Scientist: The target is a bacterial putative pre-16S rRNA nuclease: MQILGLDYGDKKIGLAYASAFLAEPLMVVRFERVDELFEKIKKIVTDYKIEKIVVGVSEGASAEKSMEFGYLLKDKLNLEVNFQDETLSTEEANMLSREANVSRSRRKSLEDAYAATIILQNYLDKILK

The starting design is a nanobody, numbered sequentially along its chain: QVQLVETGGGLVQAGGSLRLSCAASGSISSIRAMGWFRQAPGKEREFVATIPTSGDRTYYADSVKGRFTISRDNGKNMVYLQMHSLKPEDTAIYYCAASFLRLVTDAEDVDYWGQGTQVTVSS

Predicted starting complex, target first:
Amino acid sequence: MQILGLDYGDKKIGLAYASAFLAEPLMVVRFERVDELFEKIKKIVTDYKIEKIVVGVSEGASAEKSMEFGYLLKDKLNLEVNFQDETLSTEEANMLSREANVSRSRRKSLEDAYAATIILQNYLDKILK
Amino acid sequence: QVQLVETGGGLVQAGGSLRLSCAASGSISSIRAMGWFRQAPGKEREFVATIPTSGDRTYYADSVKGRFTISRDNGKNMVYLQMHSLKPEDTAIYYCAASFLRLVTDAEDVDYWGQGTQVTVSS
């Protein structure tokens, strides 16, 4: 099963990928408009034959935007979309990038992709018990 | 540190073929993808092709799709770009790239660059 993990943001998002039980950072997508972002995600869904999308959800107003985008993907791509609580995912992502001995500048740009990886991995760990 | 060394560039007539090679060495355990970018005179470095370490999903720029093939040596640190049906607009310095991300299509997401190899396609 090919699953895409997504950490939504206003101008860039992090993506993660899993084909089995282990998630890994896929890419960071930069965009100005939501329709631009949607087309980029659609291309990835097609090329990677994605069957499910897991969208990270935080608290507050940003949760609304993440859920709105998740429902857009579900409706337009006719895919299963699940939501995963991303509490603590930022701290875990920072720890992982520091352990990889990545430069401080690069850690900032990777942070979104590692956050998406943790979101997806937490989801996978729940469904595999 | 990761070191990337390109070989295989040169002069070729339009319609011809070339095969570029990139050898990676050093601390490569964190690399999740390798690929190729190119830079024509006066232009920005642009994405050409990428392949994850697993080798299971290749990805191409639209301008080269169907003409170029990226591949890697199984479980090894070699990546190749087989170029067919070359056009004068393919003339550029070709850079090997490596990334901590599995799908690297933006130069900002490249973690290591090679020094580049010149490809010149004559009319």
């Amino acid at each position: 099963m090919q699953i895409l993990g997504l950490d939504y943001g206003d101008k860039k998002i992090g993506l993660a990928y899993a084909s089995a039980f282990l998630a890994e950072p896929l890419m960071v997508v930069r965009f100005e408009r939501v329709d631009e972002l949607f087309e980029k995600i659609k291309k990835i869904v097609t090329d990677y034959k994605i069957e499910k999308i897991v969208v990270g959800v935080s608290e507050g107003a940003s949760a609304e935007k993440s859920m709105e985008f998740g429902y857009l993907l579900k409706d337009k791509l006719n895919l299963e979309v699940n939501f995963q609580d991303e509490t603590l995912s930022t701290e875990e992502a920072n720890m992982l990038s520091r352990e990889a001995n990545v430069s401080r500048s690069r850690r900032k740009s990777l942070e979104d992709a590692y956050a998406a990886t943790i979101i997806l991995q937490n989801y996978l760990d729940k469904i595999l018990k | 540190q990761v070191q990337l060394v390109e070989t295989g560039g040169g002069l070729v007539q339009a319609g011809g073929s070339l095969r570029l090679s990139c050898a990676a060495s050093g601390s490569i355990s964190s690399i999740r993808a390798m690929g190729w970018f190119r830079q024509a005179p006066g232009k920005e470095r642009e994405f050409v092709a990428t392949i994850p370490t697993s080798g299971d999903r290749t990805y191409y720029a639209d301008s080269v799709k169907g003409r170029f093939t990226i591949s890697r040596d199984n479980g090894k640190n070699m990546v190749y770009l087989q170029m067919h049906s070359l056009k004068p607009e393919d003339t550029a310095i070709y850079y090997c790239a490596a990334s901590f991300l599995r799908l690297v299509t933006d130069a900002e997401d490249v973690d290591y660059w090679g020094q580049g190899t010149q490809v010149t396609v004559s009319s």

How does it sit?

Colleague: None of these binders has been made or assayed, so all structures and outcomes are computed. The binder's CDR3 loop lies along a target strand, with R102 and L103 hydrogen-bonding to its backbone at target P25 and L26. Binder L101 rests against target P25, L26, M27 and L110. Binder D106, E108, D109 and D111 form salt bridges with target R30 or R106. In CDR2, R57 and Y59 meet a target helix carrying K43, D47 and Y48.

Scientist: The first round changes L to W at position 101 and T to V at position 105. Should I prioritize it?

Colleague: No, predicted binding falls sharply. Binder L101 sits on a hydrophobic patch and T105 only grazes target M27, but the variant has no reliable placement. Tryptophan may be too bulky, though the two replacements cannot be judged separately.

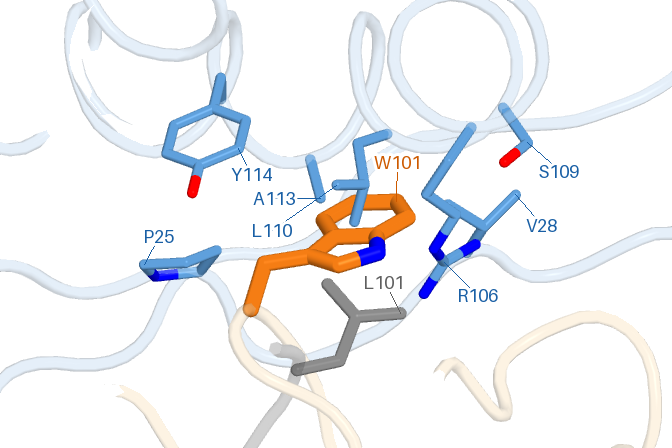
L to W at position 101, overlaid on the earlier pose near target P25 and L110, with the old side chain gray, the new orange and target residues blue. The close-ups each come from a single predicted structure, whose polar contacts are dashed; a bond that most other predictions lack is treated as absent in the text.

Scientist: Is binding gained or reduced with L to K at position 103?

Colleague: Reduced, in the prediction. Lysine keeps the backbone hydrogen bond to target L26 and contact with M27, but stops packing against L26. A charged side chain probably suits this greasy spot less well, and a new hydrogen bond from binder Y59 to target Y48 does not compensate.

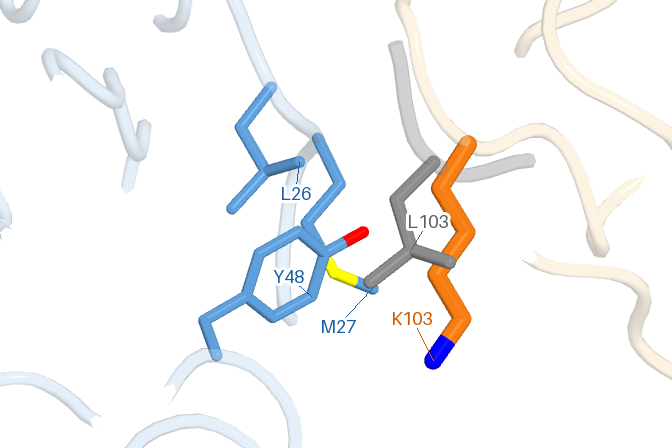
L to K at position 103, beside target L26, M27 and Y48.

Scientist: With L to T at position 101 and D to W at position 109, does it bind more tightly than the best design so far?

Colleague: No, it is expected to bind far less tightly, and its position becomes uncertain. It gives up both a hydrophobic leucine and an aspartate paired with target R30 and R106. Either loss could be responsible.

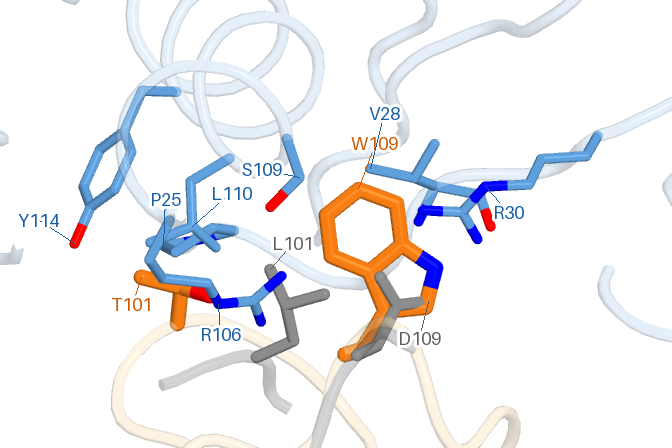
L to T at position 101 and D to W at position 109, overlaid on the earlier pose near target R30, R106 and L110.

Scientist: Should I prioritize D to S at position 109 alone?

Colleague: No, predicted binding drops steeply, with no dependable arrangement on the target. Neutral serine cannot reproduce the salt bridges to target R30 and R106, which suggests that negative charge matters here.

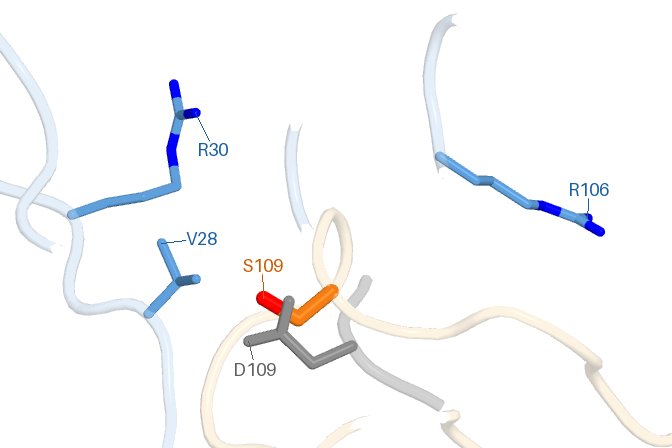
D to S at position 109, near target V28, R30 and R106.

Scientist: Is binding gained or reduced with R to Y at position 102?

Colleague: Greatly reduced, as modelled. The backbone hydrogen bonds survive, but the salt bridge to target E24 and packing against Y17 disappear. Binder L101 also loses target L26, while binder K65 approaches the like-charged target K43. The rigid ring may fit poorly, even though binder R57 gains a hydrogen bond to target Y17.

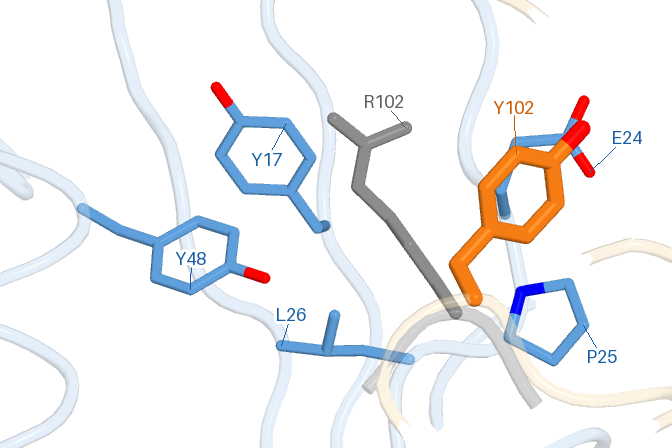
R to Y at position 102, beside target Y17, E24 and L26.

Scientist: Does Y to Q at position 59 with F to L at position 100 give tighter binding?

Colleague: No, computed binding is much weaker. Binder Y59 lies against target K43 and D47, whereas glutamine finds no lasting partner. Leucine at 100 keeps target L110 but loses V102, and binder L101 loses target P25. Both sites shed packing, so the blame is unresolved.

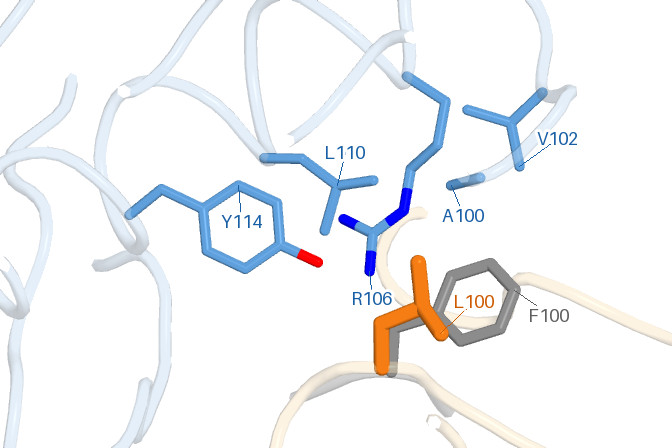
F to L at position 100, near target V102 and L110.

Scientist: Is Y to G at position 59 worth prioritizing?

Colleague: No, predicted binding falls a long way. Glycine removes the ring resting on target K43 and D47, and the binder can no longer be placed with confidence. That ring plausibly anchors CDR2 to the helix.

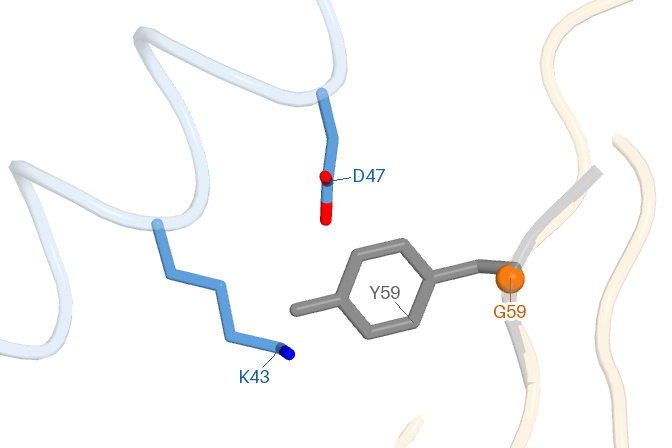
Y to G at position 59, overlaid on the earlier pose beside target K43 and D47.

Scientist: Is binding gained or reduced with S to G at position 99?

Colleague: Heavily reduced in the prediction, with no clear docking position. Serine only brushes target R106, so contacts do not explain this. Glycine might make the loop too flexible.

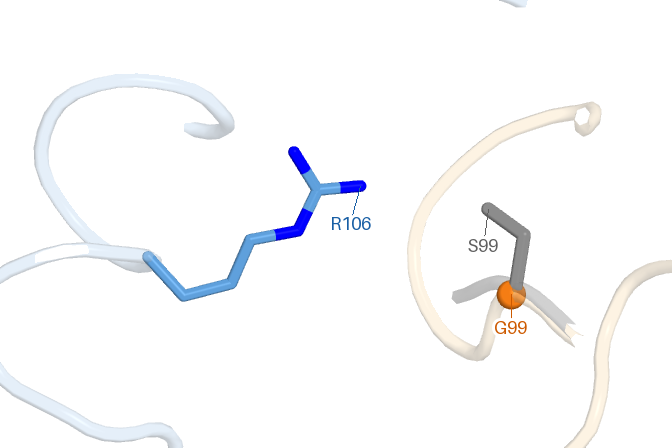
S to G at position 99, overlaid on the earlier pose near target R106.

Scientist: Does L to Y at position 103 bind more tightly than the best design so far?

Colleague: No, far less tightly, by prediction. Leucine fits against target L26 and M27, while the tyrosine variant has no trustworthy placement. Together with the lysine round, this suggests a preference for a moderately sized, nonpolar side chain.

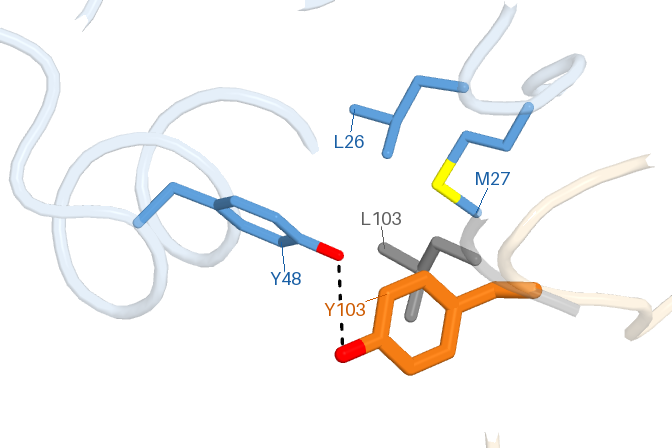
L to Y at position 103, beside target L26, M27 and Y48.

Scientist: Should I prioritize L to F at position 101?

Colleague: Yes, predicted binding rises, and this becomes the best design so far. Phenylalanine keeps target L26, M27 and L110, loses P25, and reaches V28, R106, S109 and A113. Its ring seems to fill the space between strand and helix more fully than leucine does.

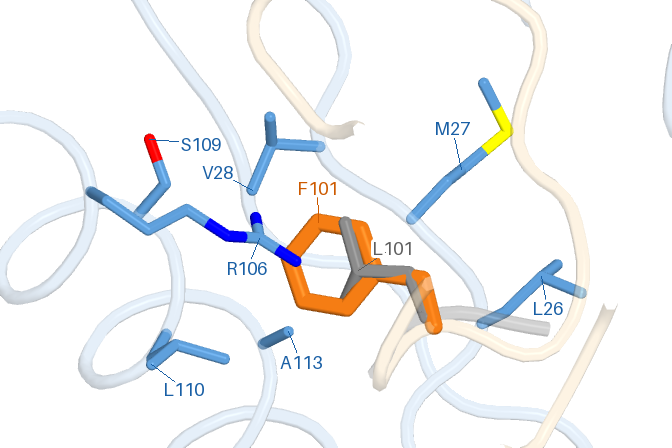
L to F at position 101, among target M27, V28, L110 and A113.

Scientist: On that design, is binding gained or reduced with R to A at position 57 and Y to P at position 59?

Colleague: Much reduced, as computed. Alanine still touches target Y48, but proline loses tyrosine's packing and hydrogen bond with target D47. Binder D106 also loses its salt bridge to target R30. Position 59 is the likelier culprit, given the glycine result, but this round does not isolate it.

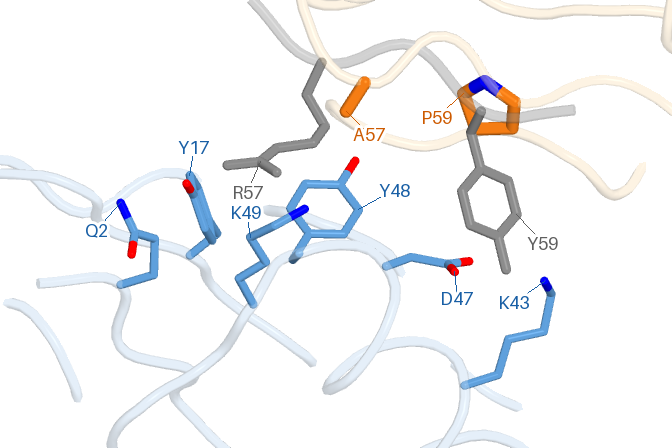
R to A at position 57 and Y to P at position 59, near target D47, Y48 and K49.

Scientist: Does R to L at position 102 make it bind more tightly?

Colleague: Yes, more tightly in the prediction, so it is carried forward with F101. Leucine gives up the salt bridge to target E24, but keeps the backbone hydrogen bonds, packs against Y17, E24 and L26, and adds P25. Binder F101 also picks up target P25. Arginine's hydrocarbon stem apparently matters more than its charge.

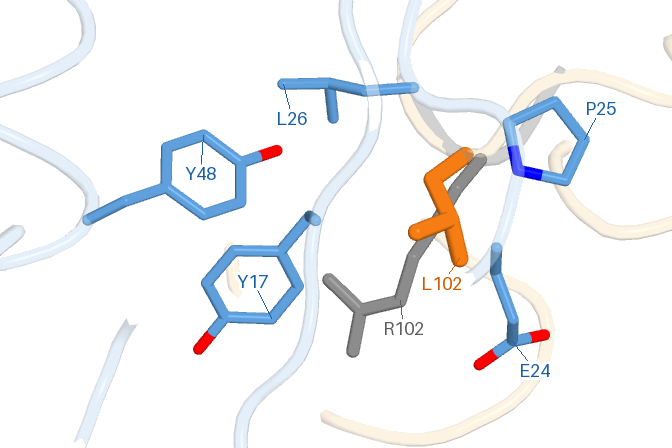
R to L at position 102, beside target Y17, E24, P25 and L26.

Scientist: Should I prioritize Y to Q at position 59 with F to T at position 101?

Colleague: No, expected binding falls sharply. Glutamine lets go of target D47 and Y48. Threonine retains target P25, L26 and M27 but loses V28, R106, L110 and A113. Both losses probably contribute, and a new hydrogen bond from binder S99 to target R106 does not offset them.

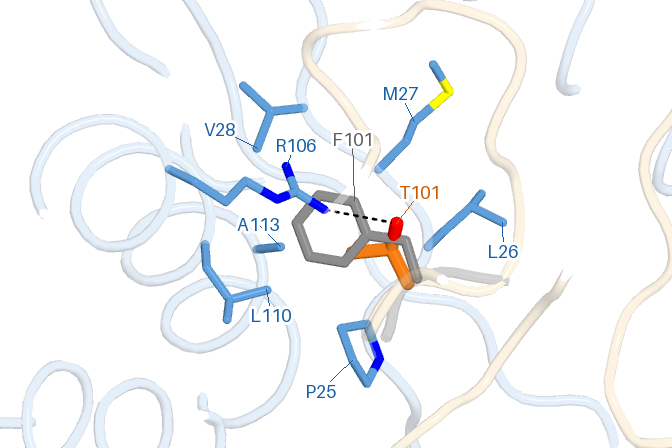
F to T at position 101, among target P25, M27, L110 and A113.

Scientist: Is binding gained or reduced with L to H at position 102?

Colleague: Strongly reduced, as modelled. Histidine keeps the backbone pairing and adds a hydrogen bond to target Y48, but stops packing against Y17 and P25. Tyrosine here also loses target Y17, whereas arginine and leucine reach it, so that contact may be what counts.

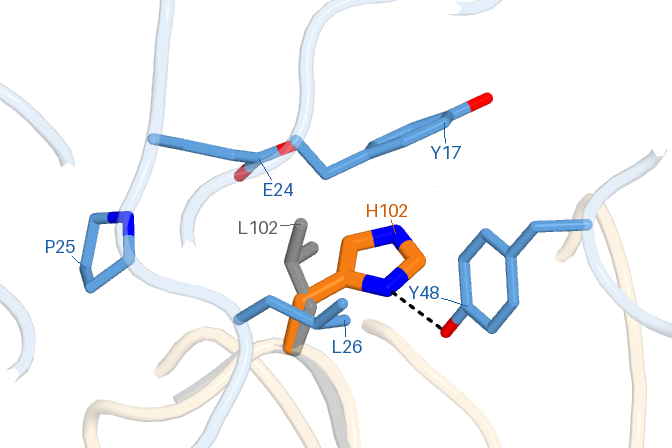
L to H at position 102, beside target Y17, P25 and Y48.

Scientist: With F to P at position 100 and D to L at position 111, does it bind more tightly than the best design so far?

Colleague: Yes, it is predicted to, and both replacements stay. Position 100 exchanges target L110 for Y114, while position 111 trades a salt bridge with target R106 for packing against V102. Binder D109 gains a hydrogen bond to the backbone of target V28, though binder L102 loses its packing with target P25. Proline may stiffen the loop and leucine may add hydrophobic burial, but neither can be credited alone.

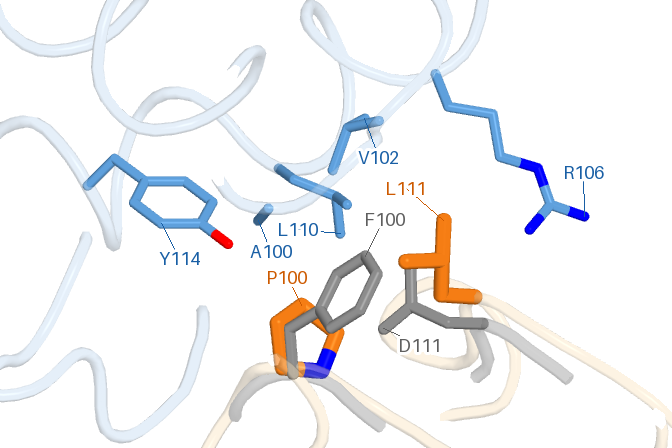
F to P at position 100 and D to L at position 111, near target V102, R106 and Y114.

Scientist: Which design is best overall?

Colleague: The one carrying P100, F101, L102 and L111, predicted to bind far better than the start: QVQLVETGGGLVQAGGSLRLSCAASGSISSIRAMGWFRQAPGKEREFVATIPTSGDRTYYADSVKGRFTISRDNGKNMVYLQMHSLKPEDTAIYYCAASPFLLVTDAEDVLYWGQGTQVTVSS

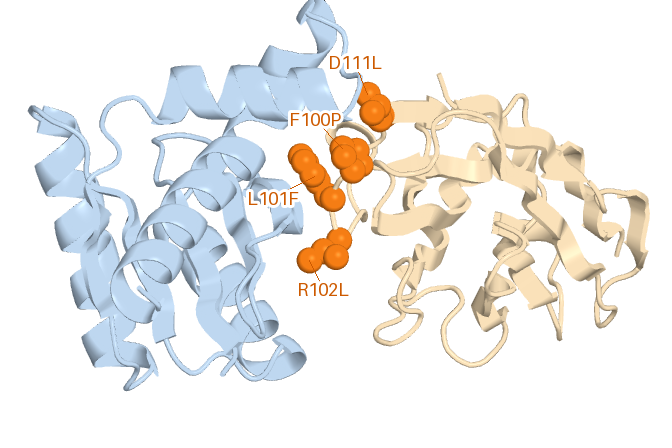
The whole final complex, with the target pale blue, the binder pale orange and side chains that differ from the start as orange spheres.

Scientist: What does this target want from a binder?

Colleague: The predictions favor a CDR3 whose backbone pairs with target P25 and L26, supported by well-fitted hydrophobic side chains: phenylalanine at binder position 101 and leucines at 102 and 103. They favor tyrosine at 59 against target D47 and Y48, and binder acids facing target R30, with the clearest evidence for D109. Binder P100 and L111 are favored as a pair.

They argue against tyrosine or histidine at binder position 102, lysine or tyrosine at 103, glycine at 59 or 99, and losing the charge at 109. Threonine and tryptophan at 101 also look unpromising, though both appear only alongside other replacements.